Designing an antibody Fv against protein phosphatase 1 regulatory subunit 7

A tryptophan, flanked by tyrosines, offers its broad aromatic face at one end of this site on protein phosphatase 1 regulatory subunit 7 from Digenea. From there the surface runs across polar strands and loops to a group of leucines. All structures here are computed, and every effect on binding is a judgment drawn from a predicted interface, not a measurement.

Target sequence, possibly a single domain: MGNLDNLTNLTILSIQGNRLTKIDGLTSLVNLEQLYLSENGITEIEGLETLSKLQILDLAYNFISQIQNMSNLENLEEFWCNDNKISDWEQLEKLSVLKKLRTLYMERNPIYFLSTDRTKHDSNYRRKILLALPNLQQLDANLTGVGI

Starting Fv: VH: DVQLQESGPSLVKPSQTLSLTCSVTGDSVSRGVWSWIRKFPGNRLEYMGYVNHKGKVFYNPSLKSRISITRDTSKNQYYLDLNSVTTEDTATYYCANLSRGYWGQGTLVTVSA VL: DIVLTQSPATLSVTPGNSVSLSCRASQSVMSILHWYQQKSHESPRLLIKAASSLMSGIPSRFSGSGSGTDFTLSINSVETEDFGMYFCQQGIITNKTFGGGTKLEIK

Predicted complex (target, then binder):
């Protein structure tokens, strides 16, 4: 991605559908509040260390299998990670460090289905996520009723 | 195959609201970023704004509070409303998904008294 | 915001010759610069994505290069169907902007 040092005042960055495979070059954008990176080829959550003001992170429609490197995102309110490769329920527990997280999209990851052929949804999907992240106000398109 | 088609009036009077519809087939407006772009006489293209896959919007600051972009996922359509038009808003209007390279055919809207 | 300046404004060429079209950004757009062709009475057609990635179905005589602020679209051996307008577009920030265009016309 290169270096964006001359854009340090940006609060919103949208690089959607651009065949990016790696998140880098964002270190100087310390004022970012919204980052939209959907529909790329991203495999690893990285390069977000300095983005402590980030409120919305959109990584939908990528190839991410691990939730990691997000603990500095202390102001994050929305994390959109639908249509990725999260297959392990323990990945969801890593989001519990994000105390302001209120909206999560996680549908259509492997954990959303009972099997690898994706023919049946896991009927416990919603319940398991809400147990791991009890402060969510929205999971996918559905409100939880918490904090309203 | 994905197709985008603009529809709406071709003539609008000054001070009125220009309203356009983009009908999308072959893809869902619930996925991706769906934009409006216009081309002025003289071949200048201006990005107007978008609605994204979770319903968040962005509007070009040059259009300020005059613009509204909305969507109806049940009809697989999204919309442009531009208030208080003047003759300077005469342009060919396109709906587009820029990241995928999808563009509508464009519709010429003339603003004249 | 980010201004894209295209040059030349008009480029007259005899079919069979090669041309290069320039797009200069007022600040770095990294590699997130796209090239479009628009022929008379048609919608824009995406040729090159992210500075250098040729879109499927686009002839290999088209190529793109550059990063940061300086970008080039090259057409090897121009064909008669290549005449029309060419635009660059930055996608690095939410307020996308387009260049003023280069008209490629027959000499």
């Amino acid at each position: 991605m290169g270096n964006l040092d001359n854009l340090t005042n940006l609060t919103i960055l949208s690089i959607q559908g651009n065949r990016l495979t790696k998140i880098d070059g964002l270190t100087s954008l310390v004022n970012l509040e919204q980052l939209y990176l959907s529909e790329n080829g991203i495999t690893e959550i990285e390069g977000l260390e300095t983005l402590s003001k980030l409120q919305i992170l959109d990584l939908a429609y990528n190839f991410i299998s691990q939730i990691q490197n997000m603990s500095n995102l202390e102001n994050l309110e929305e994390f959109w990670c639908n249509d990725n490769k999260i297959s392990d329920w323990e990945q969801l527990e890593k989001l519990s460090v994000l105390k302001k997280l209120r909206t999560l999209y996680m549908e259509r990851n492997p954990i959303y289905f009972l099997s690898t052929d994706r023919t049946k949804h896991d009927s416990n999907y919603r319940r398991k996520i809400l147990l791991a992240l009890p402060n969510l106000q929205q999971l996918d398109a559905n409100l939880t009723g918490v904090g309203i | 195959d994905v197709q985008l088609q603009e529809s709406g009036p071709s003539l609008v009077k000054p001070s009125q609201t220009l309203s356009l519809t983009c009908s999308v087939t072959g893809d869902s407006v619930s996925r991706g970023v769906w934009s409006w772009i216009r081309k002025f006489p003289g071949n200048r293209l201006e990005y107007m704004g978008y609605v994204n896959h979770k319903g968040k919007v962005f509007y070009n600051p040059s259009l300020k509070s005059r613009i509204s972009i909305t969507r109806d996922t049940s009809k697989n359509q999204y919309y442009l409303d531009l208030n208080s038009v003047t003759t300077e808003d005469t342009a060919t209007y396109y709906c587009a998904n820029l990241s995928r390279g999808y563009w509508g055919q464009g519709t010429l809207v003339t603003v004249s008294a | 915001d980010i201004v894209l300046t295209q040059s030349p404004a008009t480029l007259s060429v005899t079919p069979g010759n090669s041309v290069s079209l320039s797009c200069r950004a007022s600040q770095s757009v990294m590699s997130i610069l796209h090239w479009y062709q628009q022929k008379s009475h048609e919608s824009p057609r995406l040729l090159i994505k992210a500075a250098s990635s040729l879109m499927s179905g686009i002839p290999s005589r088209f190529s793109g290069s550059g990063s940061g602020t300086d970008f080039t679209l090259s057409i090897n051996s121009v064909e008669t169907e290549d005449f029309g307008m060419y635009f660059c577009q930055q996608g690095i920030i939410t307020n996308k902007t387009f260049g003023g265009g280069t008209k490629l016309e027959i000499k």

Numbering is sequential along each chain, with no antibody scheme applied. Binder residues are marked VH or VL. At the outset, VH covers target W80, Y105, Y61 and E39, while VL lies along target S14 to N18 and reaches the leucines. Each step mutates the incumbent, the best design so far, and is judged against it.

Step 1. The predicted effect of VH V33H + VL Q27L + VL S28N on binding is a reduction. In the incumbent, VH V33 rests against target Q16, VL Q27 lies on target L7, and VL S28 only grazes target N3, L4 and L7. The variant has no reliable pose, so its new contacts cannot be read, and no single mutation can be blamed. The starting design remains the incumbent.

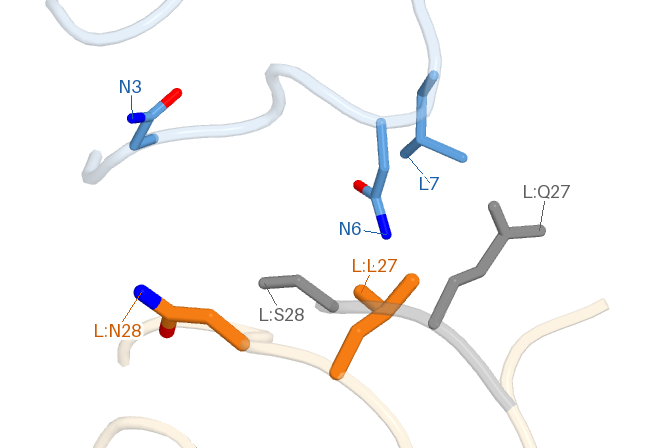
VL S28N and VL Q27L near target N3, N6 and L7, with old side chains gray, new ones orange and target residues blue. In every panel, a dashed line is a polar contact in that particular model; only those that persist from model to model count as bonds in the text.

Step 2. With VH K56I, predicted binding is down. This CDR-H2 lysine forms a salt bridge with target E78 and leans on target W80. Isoleucine is shorter, branched and uncharged, and may suit this partly polar spot poorly, but the variant's placement is too uncertain to show which difference matters. The lysine stays.

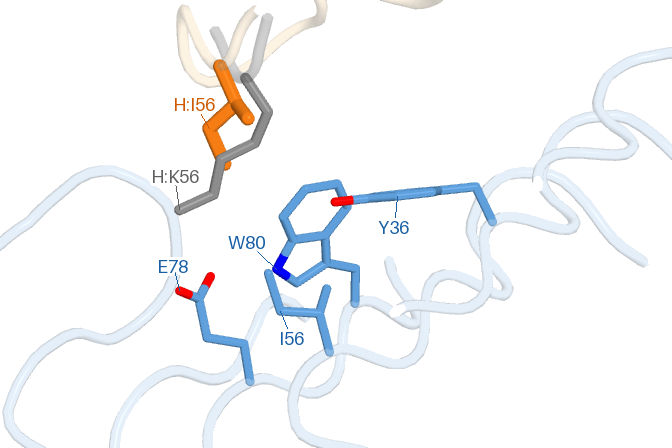
VH K56I, laid onto the earlier design's pose, with target Y36, I56, E78 and W80.

Step 3. If VL S28I is applied, binding is expected to fall. The CDR-L1 serine sits at the rim, hardly meeting target N3, L4 and L7. Isoleucine could in principle pair with the leucines, yet no dependable pose emerges. The contacts do not explain this loss, and the mutation is dropped.

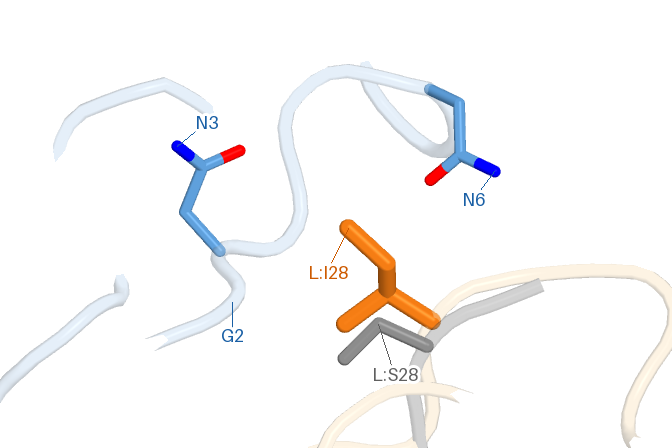
VL S28I with target G2, N3 and N6.

Step 4. Swapping in VL G91S leaves a weaker binder in the prediction. This CDR-L3 glycine makes only glancing contact with target S14 and I15. Serine adds a short hydroxyl-bearing side chain, which perhaps takes up room without finding a good partner, though the complex is too uncertain to tell. The incumbent is unchanged.

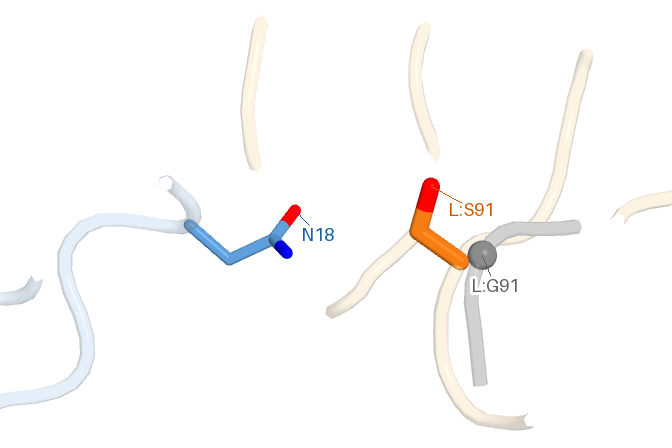
VL G91S with target N18.

Step 5. The computed effect of VL K49L is a reduction in binding. Although it belongs to the framework, VL K49 hydrogen-bonds to the backbone of target G17 and lies against target N18. A leucine side chain cannot donate that bond, a plausible reason why the variant fails to dock convincingly. The lysine is kept.

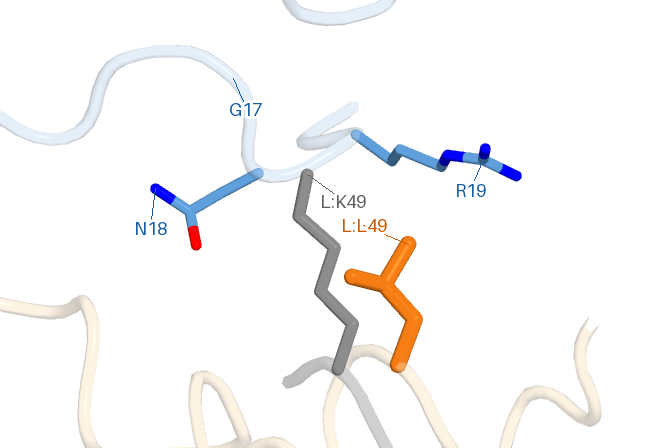
VL K49L with target G17, N18 and R19.

Step 6. With VH V33I + VL H34N + VL I92V, modelled binding is down. The first mutation adds hydrocarbon beside target Q16, and the second shortens the residue that hydrogen-bonds to target N18. The third trims a side chain that brushes target L4, L13, S14 and I15. With no trustworthy pose, these effects cannot be separated, and all three are discarded.

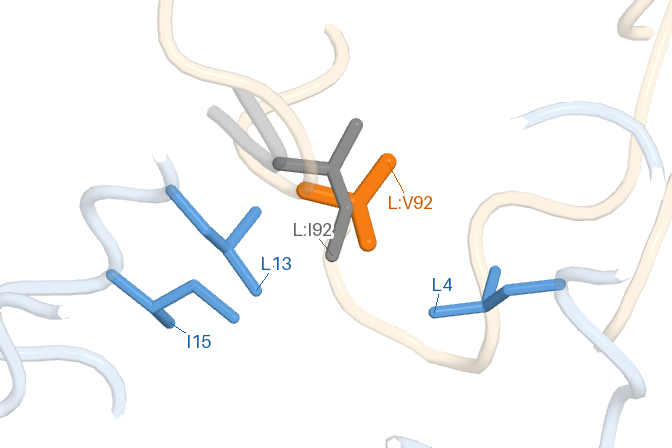
VL I92V with target L4, L13 and I15.

Step 7. If VH N52Y + VL M30S + VL K49T is applied, binding is predicted to drop. VH N52 just reaches target Y36 and W80, where a tyrosine would need much more room. Serine removes most of the VL M30 side chain that rests on target M1 and L4. Threonine at VL 49 is probably too short to reach the target G17 backbone, consistent with step 5. Any of these could matter, and the pose is again unresolved. The incumbent stands.

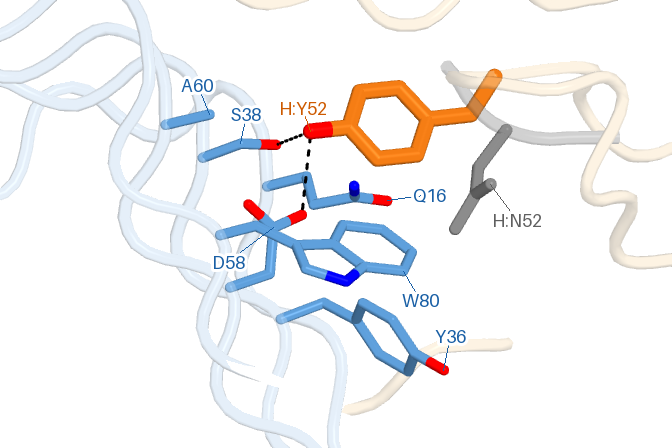
VH N52Y with target Q16, Y36, S38, D58, A60 and W80.

Step 8. Swapping in VH S99G gives what is expected to be a weaker binder. The serine sits against target G17 in a very short CDR-H3. Glycine removes the side chain and frees the backbone, which may loosen the fit, although there is no firm pose to confirm it. The serine remains.

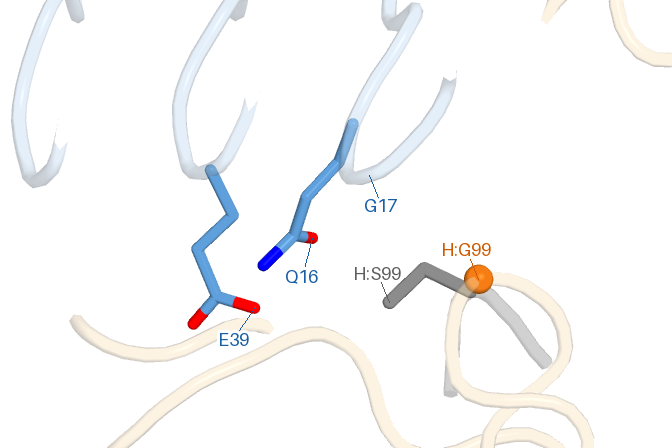
VH S99G with target Q16, G17 and E39.

Step 9. The predicted effect of VH R31F is a reduction in binding. This CDR-H1 arginine makes a salt bridge with target E39 while lying on target Y61. Phenylalanine could stack on a tyrosine but offers nothing to a carboxylate. The variant cannot be placed with confidence, suggesting that aromatic packing is no substitute for the charge. The starting design is still the incumbent.

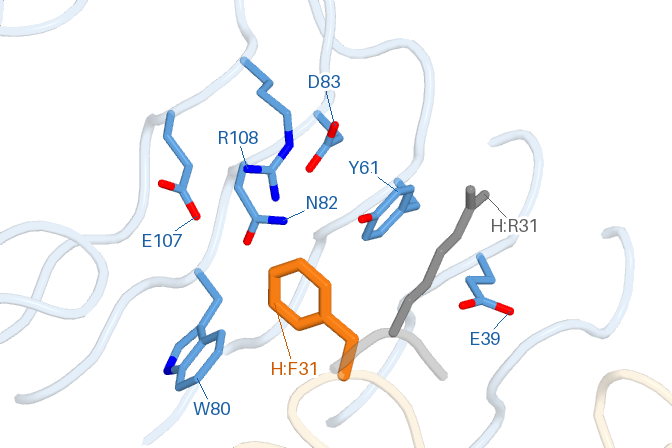
VH R31F with target E39, Y61, W80, N82, D83, E107 and R108.

Step 10. With VL G91D, predicted binding is up. Where glycine only skims target S14 and I15, aspartate forms a hydrogen bond to target N18. Its carboxylate is a good acceptor for an asparagine amide and extends farther than the serine hydroxyl of step 4. Reach and charge may therefore explain why the two differ. This variant becomes the incumbent.

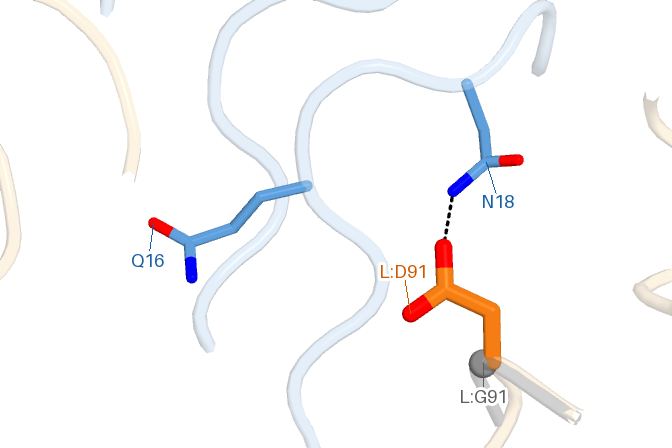
VL G91D with target Q16 and N18.

Step 11. If VH V33S is applied, binding is predicted to rise by a large margin. Valine merely presses on target Q16, whereas serine hydrogen-bonds to it. A small hydroxyl probably suits the glutamine amide better than hydrocarbon does, a reading compatible with the bulkier residues in the combinations of steps 1 and 6. Elsewhere, VH H53 gains packing on target S38 and D58, and VH F58 on target Y36. The salt bridge from VH K56 to target E78 disappears, as does a hydrogen bond from VL Q27 to target N6, so neither appears essential. VH V33S joins VL G91D in the incumbent.

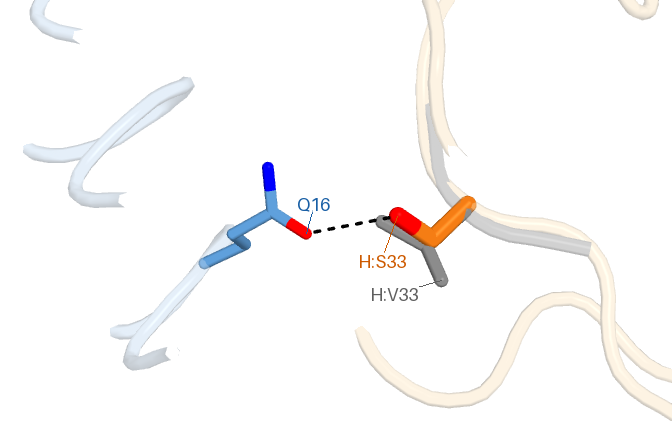
VH V33S with target Q16.

Step 12. Swapping in VH K54I leaves a binder predicted to be about equally good. The lysine lies on target W80 and Y105 and, in the incumbent, hydrogen-bonds to target N82. Isoleucine keeps the aromatic contacts and gives up the bond, suggesting that a hydrocarbon surface is enough here. VH Y50 gains a hydrogen bond to target Q16, and VH H53 and VL S28 settle onto target Y61 and L7, respectively. Packing is lost between VH H53 and target S38, VH K56 and target I56, and VL I93 and target L10. The exchanges seem to cancel, and the incumbent is retained.

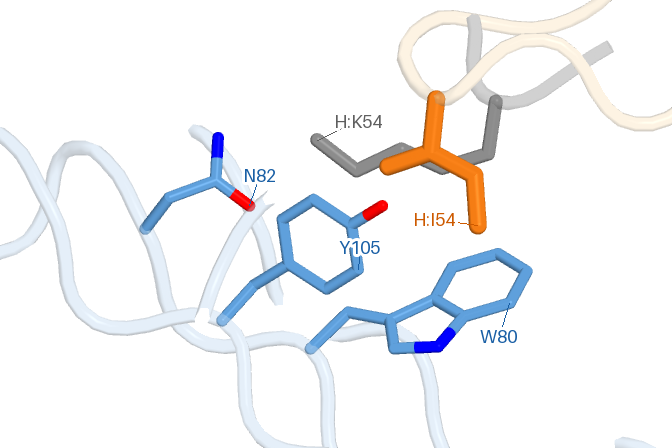
VH K54I with target W80, N82 and Y105.

Step 13. The computed effect of VL S28W on binding is essentially neutral. Tryptophan turns the serine's marginal contacts into packing on target L7, to no clear benefit. Bulk alone thus seems an unlikely explanation for step 3, although that step used a different incumbent. The mutation is not adopted.

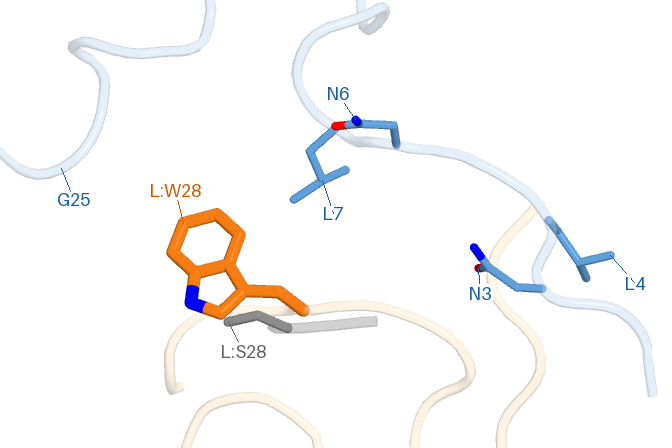
VL S28W with target N3, L4, N6, L7 and G25.

Step 14. With VH K54I + VL M55E + VL I93L, predicted binding is up. VH I54 again covers target W80 and Y105 without the bond to target N82. In CDR-L2, a methionine that scarcely reaches target R19 becomes a glutamate that forms a salt bridge with it. VL I93 packs against target L10, while its leucine replacement only brushes target L10, I12 and S14. VH H53 shifts from target S38 and D58 to A60 and Y61, and VH K56 leaves target I56. Since VH K54I alone is neutral, the salt bridge is a plausible source of the gain, but no variant isolates it. All three mutations are carried forward.

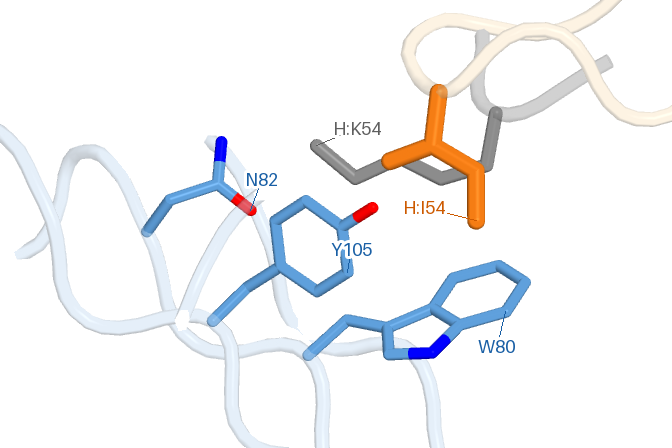
VH K54I with target W80, N82 and Y105.

The best design overall is that of step 14, carrying VH V33S + VH K54I + VL M55E + VL G91D + VL I93L. Its interface is modelled with confidence, and its predicted binding is far better than that of the start.

Final Fv: VH: DVQLQESGPSLVKPSQTLSLTCSVTGDSVSRGSWSWIRKFPGNRLEYMGYVNHIGKVFYNPSLKSRISITRDTSKNQYYLDLNSVTTEDTATYYCANLSRGYWGQGTLVTVSA VL: DIVLTQSPATLSVTPGNSVSLSCRASQSVMSILHWYQQKSHESPRLLIKAASSLESGIPSRFSGSGSGTDFTLSINSVETEDFGMYFCQQDILTNKTFGGGTKLEIK

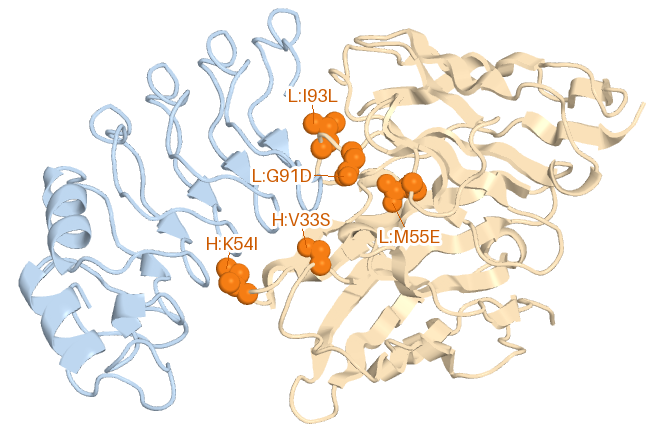
The whole final complex, with the target pale blue, the binder pale orange and side chains that differ from the start as orange spheres.

The predictions favor, above all, well-matched polar partners for the target loop from Q16 to R19. Target Q16 prefers a small hydroxyl at VH 33, supported by VH Y50. Target N18 takes hydrogen bonds from an aspartate at VL 91 and from VL H34, while VL K49 binds the target G17 backbone. An acid at VL 55 complements target R19, though its own contribution is untested. Target E39 is met by the arginines VH R31 and R100 and the hydroxyl of VH S99.

Around this polar center, target W80 and Y105 accept either lysine or isoleucine at VH 54. VH H53 covers target A60, Y61 and W80, and VH K56 and F58 engage target Y36. VL I32 and I92 lie on target I15, while VL I92 and K96 hydrogen-bond to the target S14 backbone.

The predictions argue against hydrophobic replacements for VH R31, VH K56 and VL K49, and against glycine at VH 99, serine at VL 91 and isoleucine at VL 28. These warnings come from variants of the starting design with uncertain poses, so their mechanisms remain inferences. Extra bulk at the rim near target L7 brings no predicted gain.